The target is a DUF1330 domain-containing protein from Pseudomonadota.

Target sequence: MLTKAYIIGNNTIIKKKEYAEYAAKVPQTLKKYNGRFLARGGDTVTLDGEPTGNRNVIIEFPSFEMAKAWYFSKEYQEVVHKRLHNADGYLLIAEGINDGE

Starting minibinder: MDLIEEAERTLEDPAATEDERQAAFMYIFIRLWRRLSRGNDERARRLARRLVREYPDYYEEFIADEDIRRAFPLEELLEQ

In silico complex, binder last:
Amino acid sequence: MLTKAYIIGNNTIIKKKEYAEYAAKVPQTLKKYNGRFLARGGDTVTLDGEPTGNRNVIIEFPSFEMAKAWYFSKEYQEVVHKRLHNADGYLLIAEGINDGE
Amino acid sequence: MDLIEEAERTLEDPAATEDERQAAFMYIFIRLWRRLSRGNDERARRLARRLVREYPDYYEEFIADEDIRRAFPLEELLEQ
Repeated sequence: MLTKAYIIGNNTIIKKKEYAEYAAKVPQTLKKYNGRFLARGGDTVTLDGEPTGNRNVIIEFPSFEMAKAWYFSKEYQEVVHKRLHNADGYLLIAEGINDGE
Repeated sequence: MDLIEEAERTLEDPAATEDERQAAFMYIFIRLWRRLSRGNDERARRLARRLVREYPDYYEEFIADEDIRRAFPLEELLEQ
């Protein structure tokens, strides 16, 4: 039984057009790995703390291994520089839990 | 997780697909680029030079992106 995993991204966009090129390409890179967006740059309200960025992304994957394989895929690595150059922040993989699946 | 060591093993693995090896090369170079953008790092520079020498086709594909070429001095790195 596989525990789901989540990409959690928090970034501030610095160069909007260039970041948009990255953002437009990401959905195609997810298909082979069954990734799906759960949150993608919608409005946010900071409740406590000071987040480093204001654009939040959550992408669900069937497993930690699939999320990792997506990140290290040729398809994603071809475009990741557009995020790294044009936004400040982070991306991480978080292991989910097994509840009610 | 030793992600750089894992990427290095993939890059050197003849059983890996070409796409997997290209991705491993790009992963390593992106991390080296970030180290070099933070300041002078002679060890990172030496590793980058070695990877270009050993994998010239992967390097050429990496720098084909104009944004990468403009963002940091990869050519200057290799000329030193």

All effects described here come from computer-predicted structures assessed at the binding interface, not from measurements.

Step 1 mutates the binder from L to W at position 3 and D to A at position 19, which seems to leave predicted affinity about intact. In helix 1, L3 rests against target F72, and the larger W3 also reaches target K68. In helix 2, A19 gives up the salt bridge that D19 makes with target K74. Nearby, binder I30 meets target H81 and binder R34 hydrogen bonds to the backbone of target L84. Gains and losses may cancel. The starting design remains the reference, the best design so far.

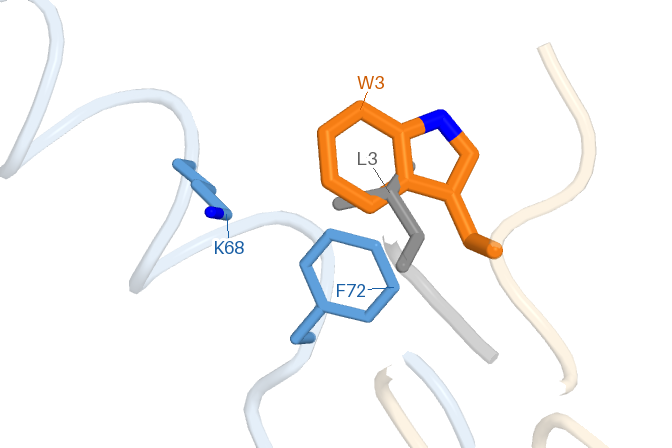
L to W at position 3 beside target K68 and F72, with the old side chain gray, the new one orange and target residues blue. Dashes in these pictures mark polar contacts in a single prediction; the text goes by what most predictions agree on, which may be fewer bonds.

Step 2 makes D to L at position 65 and D to Y at position 67. The model says the pair weakens the interface, and it cannot place the variant with confidence. Binder D65 is a loop residue with no lasting target contact, while D67, in helix 5, pairs with target K82. Tyrosine cannot supply that negative charge, a plausible cost, though the loop mutation may also matter. Neither is kept.

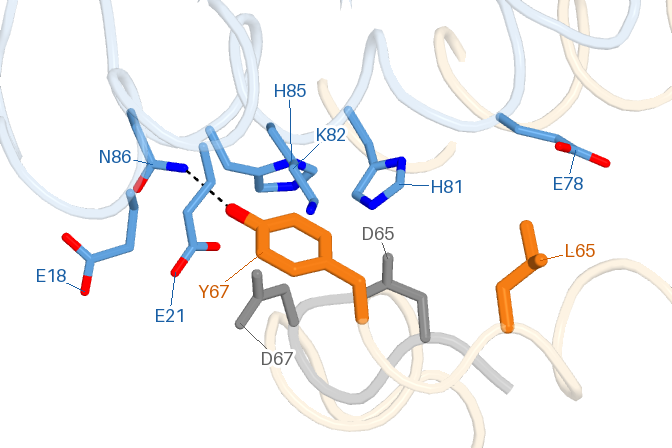
D to Y at position 67 and D to L at position 65, with target residues including E21, H81 and K82.

Step 3 trims helix 2 with A to G at position 23 and I to V at position 30. All told, this variant is predicted to bind about as well as the reference. A23 sits against target K74, whereas G23 only grazes the stretch from F72 to K74, along with Q77. I30 skims target Q77, V80 and L84, and V30 skims just L84. Binder Q22 gains a hydrogen bond to K74, but D19 loses its hold on that lysine and lies near target E75, a like charge. The reference stays.

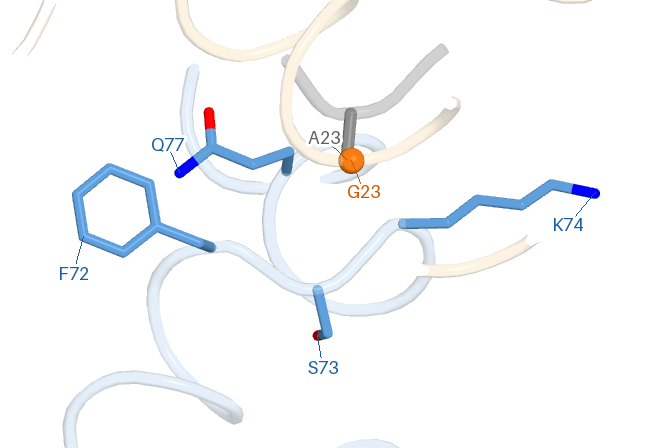
A to G at position 23, with target F72, S73, K74 and Q77.

Step 4 combines A to G at position 23, I to A at position 68 and E to R at position 79. Predicted affinity after these mutations: improved. G23 again makes only light contact, Q22 again hydrogen bonds to target K74, and D19 again nears E75, but this time its salt bridge survives. In helix 5, A68 only brushes target H81, which I68 leans on. Loop position 79 stays clear of the target with either charge. Smaller side chains may let the helices settle better, but no single mutation can be credited. All three carry forward in the new reference.

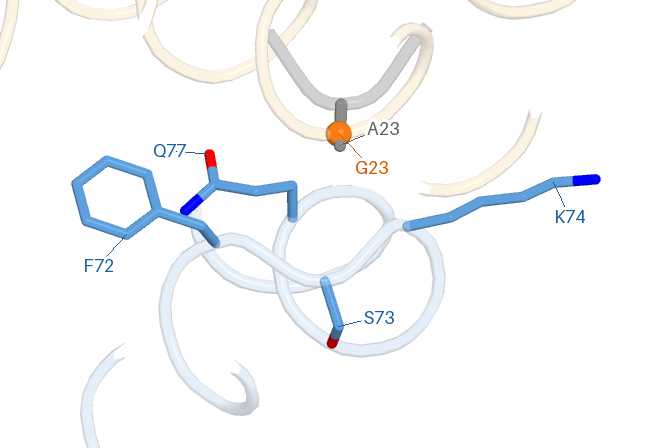
A to G at position 23, shown against target F72, S73, K74 and Q77.

Step 5 brings D to E at position 19 and L to A at position 36, which seems to enhance predicted affinity greatly. The longer E19 leaves target K74 for a salt bridge with target K32, still close to E75. Position 36 makes no stable contact before or after. Binder Q22 loses its hydrogen bond to K74, but new ones form farther along helix 2: binder R31 to target Q77, and binder R34 to target H85 and the L84 backbone. These bonds could explain the gain, whichever mutation enables them. This variant becomes the reference.

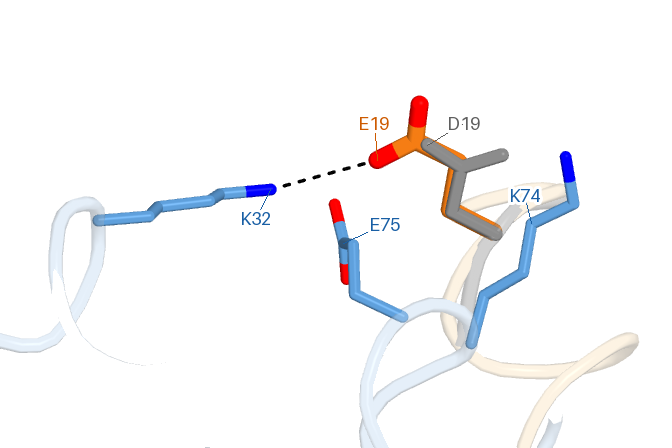
D to E at position 19, with target K32, K74 and E75.

Step 6 changes E to T at position 19, Q to N at position 22 and R to A at position 38. The model says these weaken the interface. T19 touches target K74 but cannot form the salt bridge to K32, while N22 lies against K74 as Q22 does. At the far end of helix 2, A38 is too short to retain the contact of R38 with target H85. Binder E61 also comes near target E78, another acid. Any of these changes may contribute, and the reference stands.

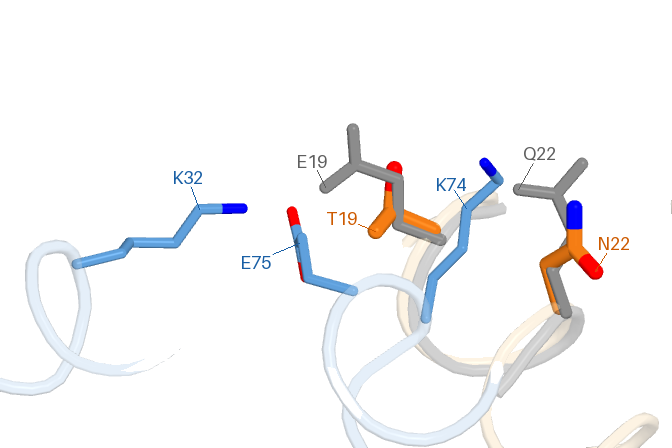
E to T at position 19 and Q to N at position 22, with target K32, K74 and E75.

Step 7 makes Y to L at position 27 and F to G at position 62. All told, the variant is predicted to bind far more weakly, and its placement is uncertain. In the reference, Y27 of helix 2 nestles against target Y71, F72 and Q77. F62, in helix 4, has no consistent target contact, but replacing a large ring with glycine could loosen the binder's own fold. This step cannot separate the two mutations, and both are dropped.

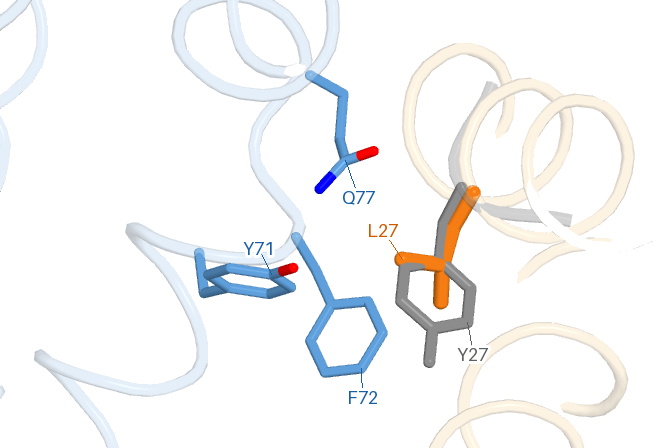
Y to L at position 27, with the variant laid onto the earlier design's pose beside target Y71, F72 and Q77.

Step 8 introduces L to F at position 3, R to Y at position 38 and D to E at position 67. Predicted affinity after the three: sharply reduced. F3 still meets target F72, and Y38 still meets target H85. E67 keeps the salt bridge to target K82 and remains near target E21, but no longer lies snugly against the lysine. So modest a change in contacts does not explain so large a drop. The reference is unchanged.

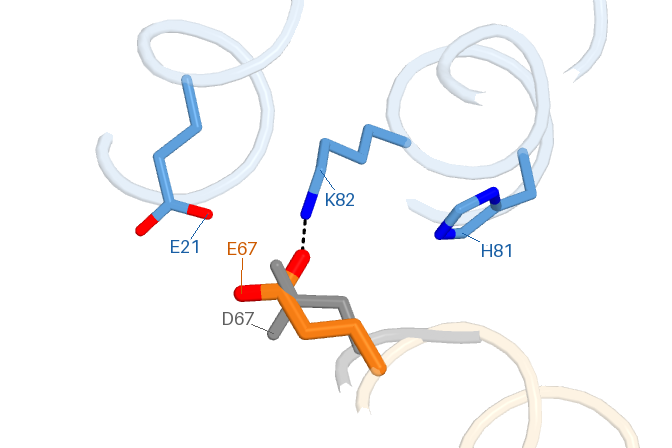
D to E at position 67, with target E21, H81 and K82.

Step 9 tries E to I at position 19 and A to I at position 71, which seems to diminish predicted affinity severely, leaving no reliable binding arrangement. Isoleucine cannot replace the salt bridge from E19 to target K32. A71, in helix 5, sits at the edge of contact with target H81 and H85, where a branched side chain may not fit. Since losing the charge at position 19 is tolerated in step 1, crowding at 71 is a reasonable suspect. Neither mutation is kept.

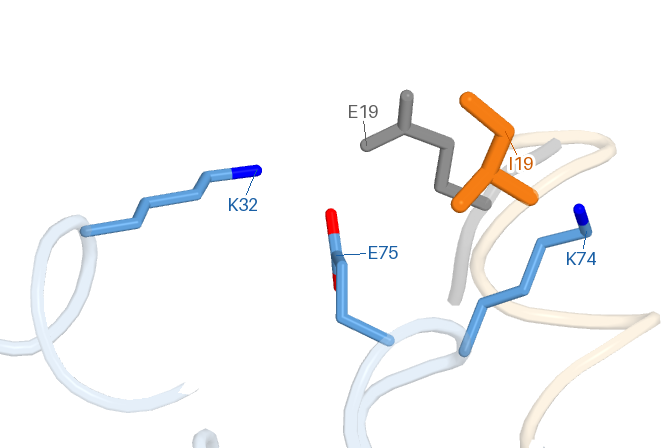
E to I at position 19, with target K32, K74 and E75.

Step 10 makes Q to E at position 22 and F to Y at binder position 72. The model says this greatly weakens the interface. E22 adds a salt bridge to target K74, and Y72, in a loop, keeps the phenylalanine's contacts with target H81 and H85. However, binder R34 and R38 both lose their packing against H85, and binder D67 loses its packing against target K82. The added charge pair apparently cannot offset this loosening around the histidines. The reference holds.

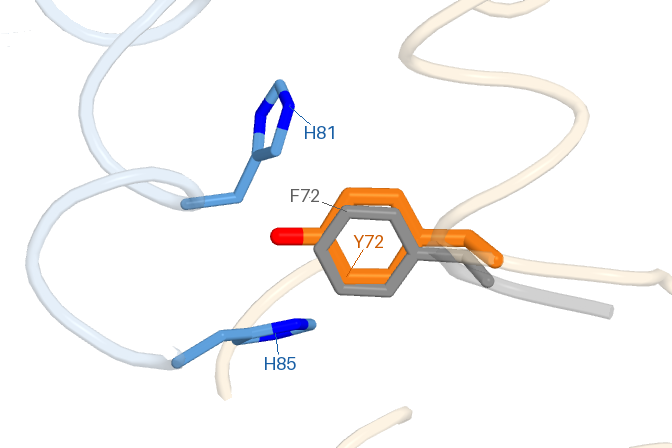
F to Y at binder position 72, with target H81 and H85.

Step 11 substitutes I to P at position 30 and R to D at position 38. All told, this variant is expected to bind much more weakly, and the model finds no dependable placement. I30 only skims the target, but it lies within helix 2, where proline would break backbone hydrogen bonding. D38 puts a short acid where the long R38 reaches target H85. Either could disturb the main binding helix, and both are discarded.

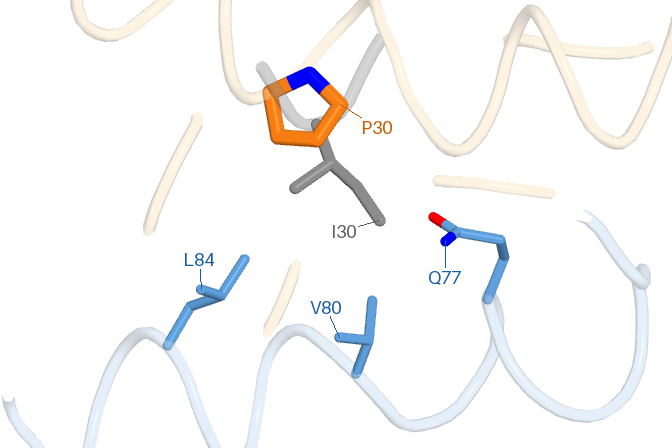
I to P at position 30, with target Q77, V80 and L84.

Step 12 makes E to D at position 19 and I to G at position 30. Predicted affinity after this pair: improved. D19 trades target K32 for a salt bridge and close contact with K74, while G30 has no steady contact. Binder W33 now lies against target H85, binder A71 against H81, and binder R38 takes over from R34 in hydrogen bonding to the L84 backbone. Binder R31 loses its hydrogen bonds to target Y71 and Q77. Removing bulk at 30 may let the binder close in on the histidines, though neither mutation is tested alone. Both enter the new reference.

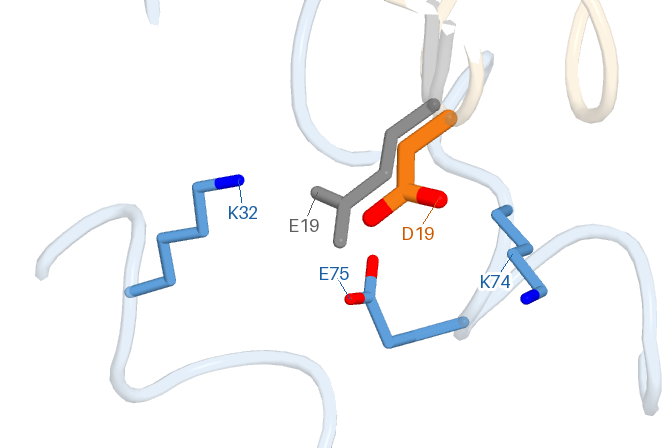
E to D at position 19, with target K32, K74 and E75.

Step 13 pairs L to Y at position 3 with M to Q at position 26, which seems to diminish predicted affinity heavily. Y3 spans target K68 and F72, as W3 does in step 1. M26, in helix 2, lies across target Q77 and E78, whereas the polar Q26 only grazes them and K74. Binder D19 also loses its grip on K74. The loss of methionine's flexible, nonpolar packing is a likely cause, but it is not isolated. The reference stays.

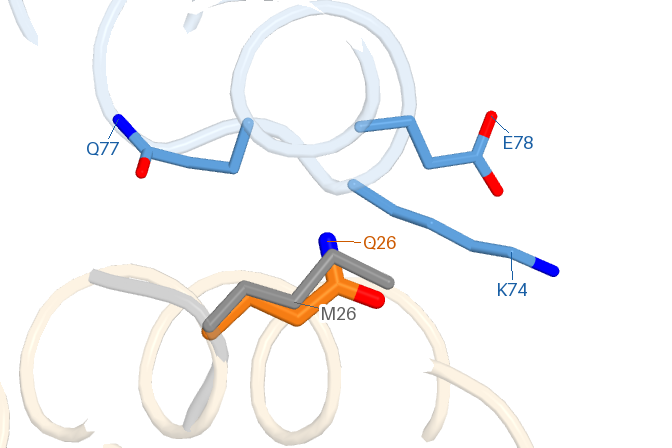
M to Q at position 26, with target K74, Q77 and E78.

Step 14 makes L to P at position 3, F to G at position 62 and D to S at position 65. The model says they weaken the interface considerably. P3 hardly reaches target F72, G62 loses a faint contact with target Q77, and position 65 stays off the target. Binder M26 slips from target E78, and R38 from H85. Both variants carrying G62 fare badly, which suggests that F62 supports the fold, although proline in helix 1 may also cost. None is retained.

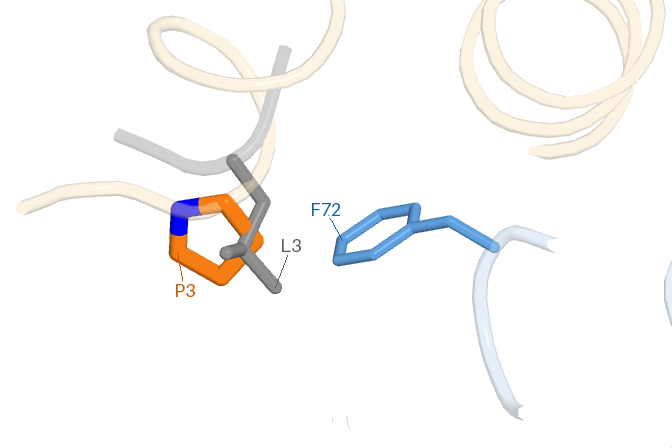
L to P at position 3, with target F72.

Step 15 combines R to L at position 34, E to R at position 61 and A to P at position 68. All told, the variant is predicted to bind far more weakly. L34 still lies against target L84 and H85 but cannot make the arginine's hydrogen bond to H85. In helix 4, R61 abolishes the salt bridge from E61 to target K74. P68 loses a slight contact with target H81 and may distort helix 5, as neighboring D67 no longer packs against K82. Binder R38 also leaves H85. The reference is kept.

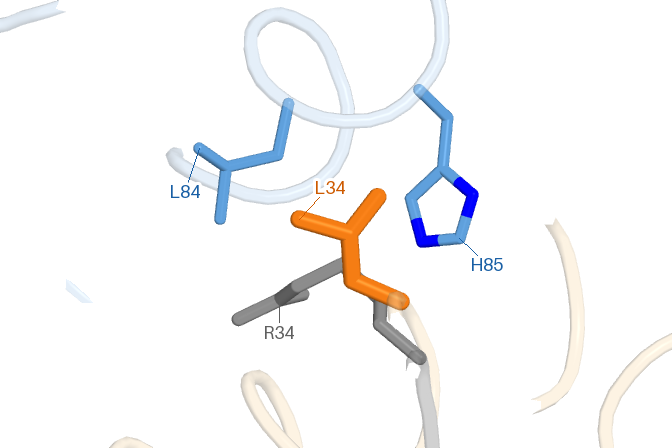
R to L at position 34, with target L84 and H85.

Step 16 changes M to I at position 1, D to S at position 19 and R to S at position 34. Predicted affinity after these mutations: greatly reduced. Position 1 stays away from the target. S19 loses the salt bridge to target K74, and S34 no longer reaches target L84 or H85. Binder W33 and R38 also let go of H85, and R38 loses its backbone hydrogen bond to L84. Helix 2 thus appears to lose its anchors at both ends. The reference remains.

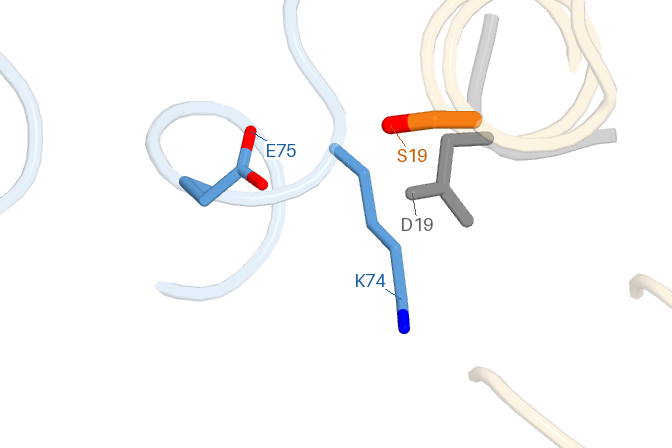
D to S at position 19, with target K74 and E75.

Step 17 makes Y to L at position 27 and A to E at position 64, which seems to leave predicted affinity essentially intact. L27 covers target Y71, F72 and Q77 just as tyrosine does. Position 64, in helix 4, remains out of contact, and binder E6 gains a contact with target F72. Leucine apparently suffices here, pointing to G62 as the likelier problem in step 7, though the backgrounds differ. The reference does not change.

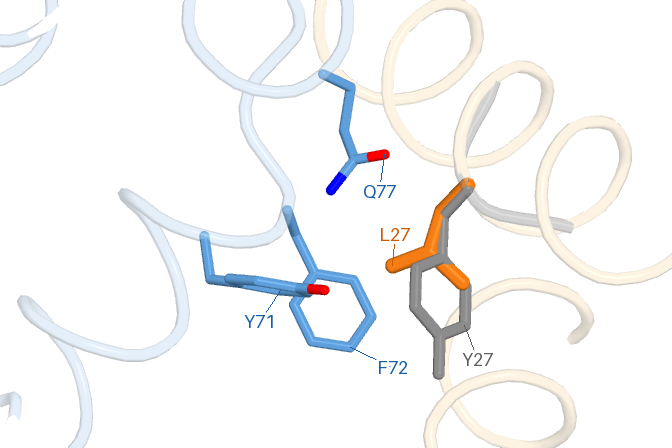
Y to L at position 27, with target Y71, F72 and Q77.

Step 18 tries L to D at position 3 and A to G at position 71. The model says the pair weakens the interface drastically, and it cannot settle on a placement. D3 puts a charge where leucine meets the nonpolar ring of target F72. G71 removes the methyl group that rests on target H81 and may destabilize helix 5. Either could be responsible, and neither is kept.

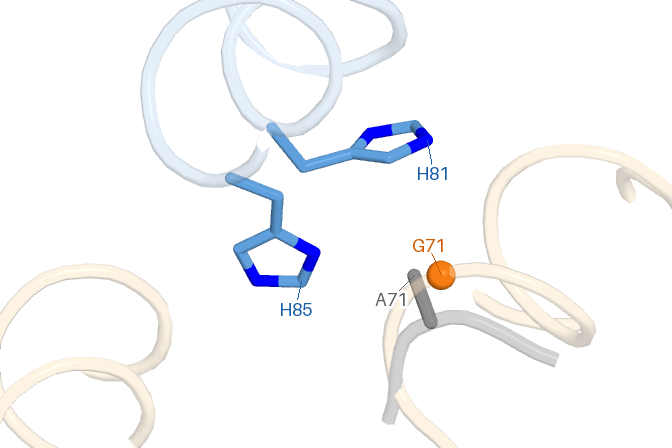
A to G at position 71, with target H81 and H85.

The best design overall is the reference from step 12, predicted to bind far better than the start and with a confidently modelled interface. It carries A to G at position 23, I to G at position 30, L to A at position 36, I to A at position 68 and E to R at position 79. Position 19 is back to D.

Final minibinder: MDLIEEAERTLEDPAATEDERQGAFMYIFGRLWRRASRGNDERARRLARRLVREYPDYYEEFIADEDARRAFPLEELLRQ

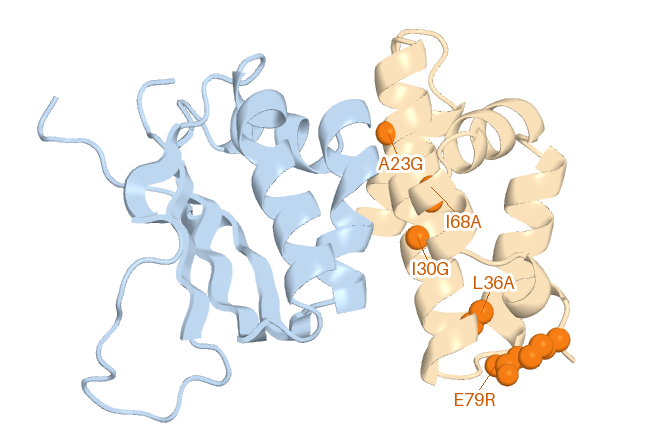
The final complex, with the target pale blue, the binder pale orange and side chains that differ from the start as orange spheres.

For this target, the predictions favor a binder whose helix 2 is held at both ends. At one end, target K74 pairs with acids at binder positions 19 and 61, with Q22 alongside. At the other, target L84 and H85 favor long hydrogen-bonding side chains, R34 and R38, supported by W33. Between them, nonpolar packing is preferred: M26 on target Q77 and E78, and Y or L at 27 on target Y71, F72 and Q77. Binder L3 also covers target F72, while E6 and D67 pair with target K68 and K82. Binder A71 and F72 fit against the target's histidines, and small residues at 23, 30 and 68 accompany the predicted gains.

The predictions disfavor variants with proline in the helices, glycine at 62, a charge at 3, glutamine at 26, replacements for R34 or R38, or a change of size at 71. Because every step combines mutations, these preferences remain inferences, and an extra salt bridge does not guarantee better predicted binding when packing around target H85 is lost.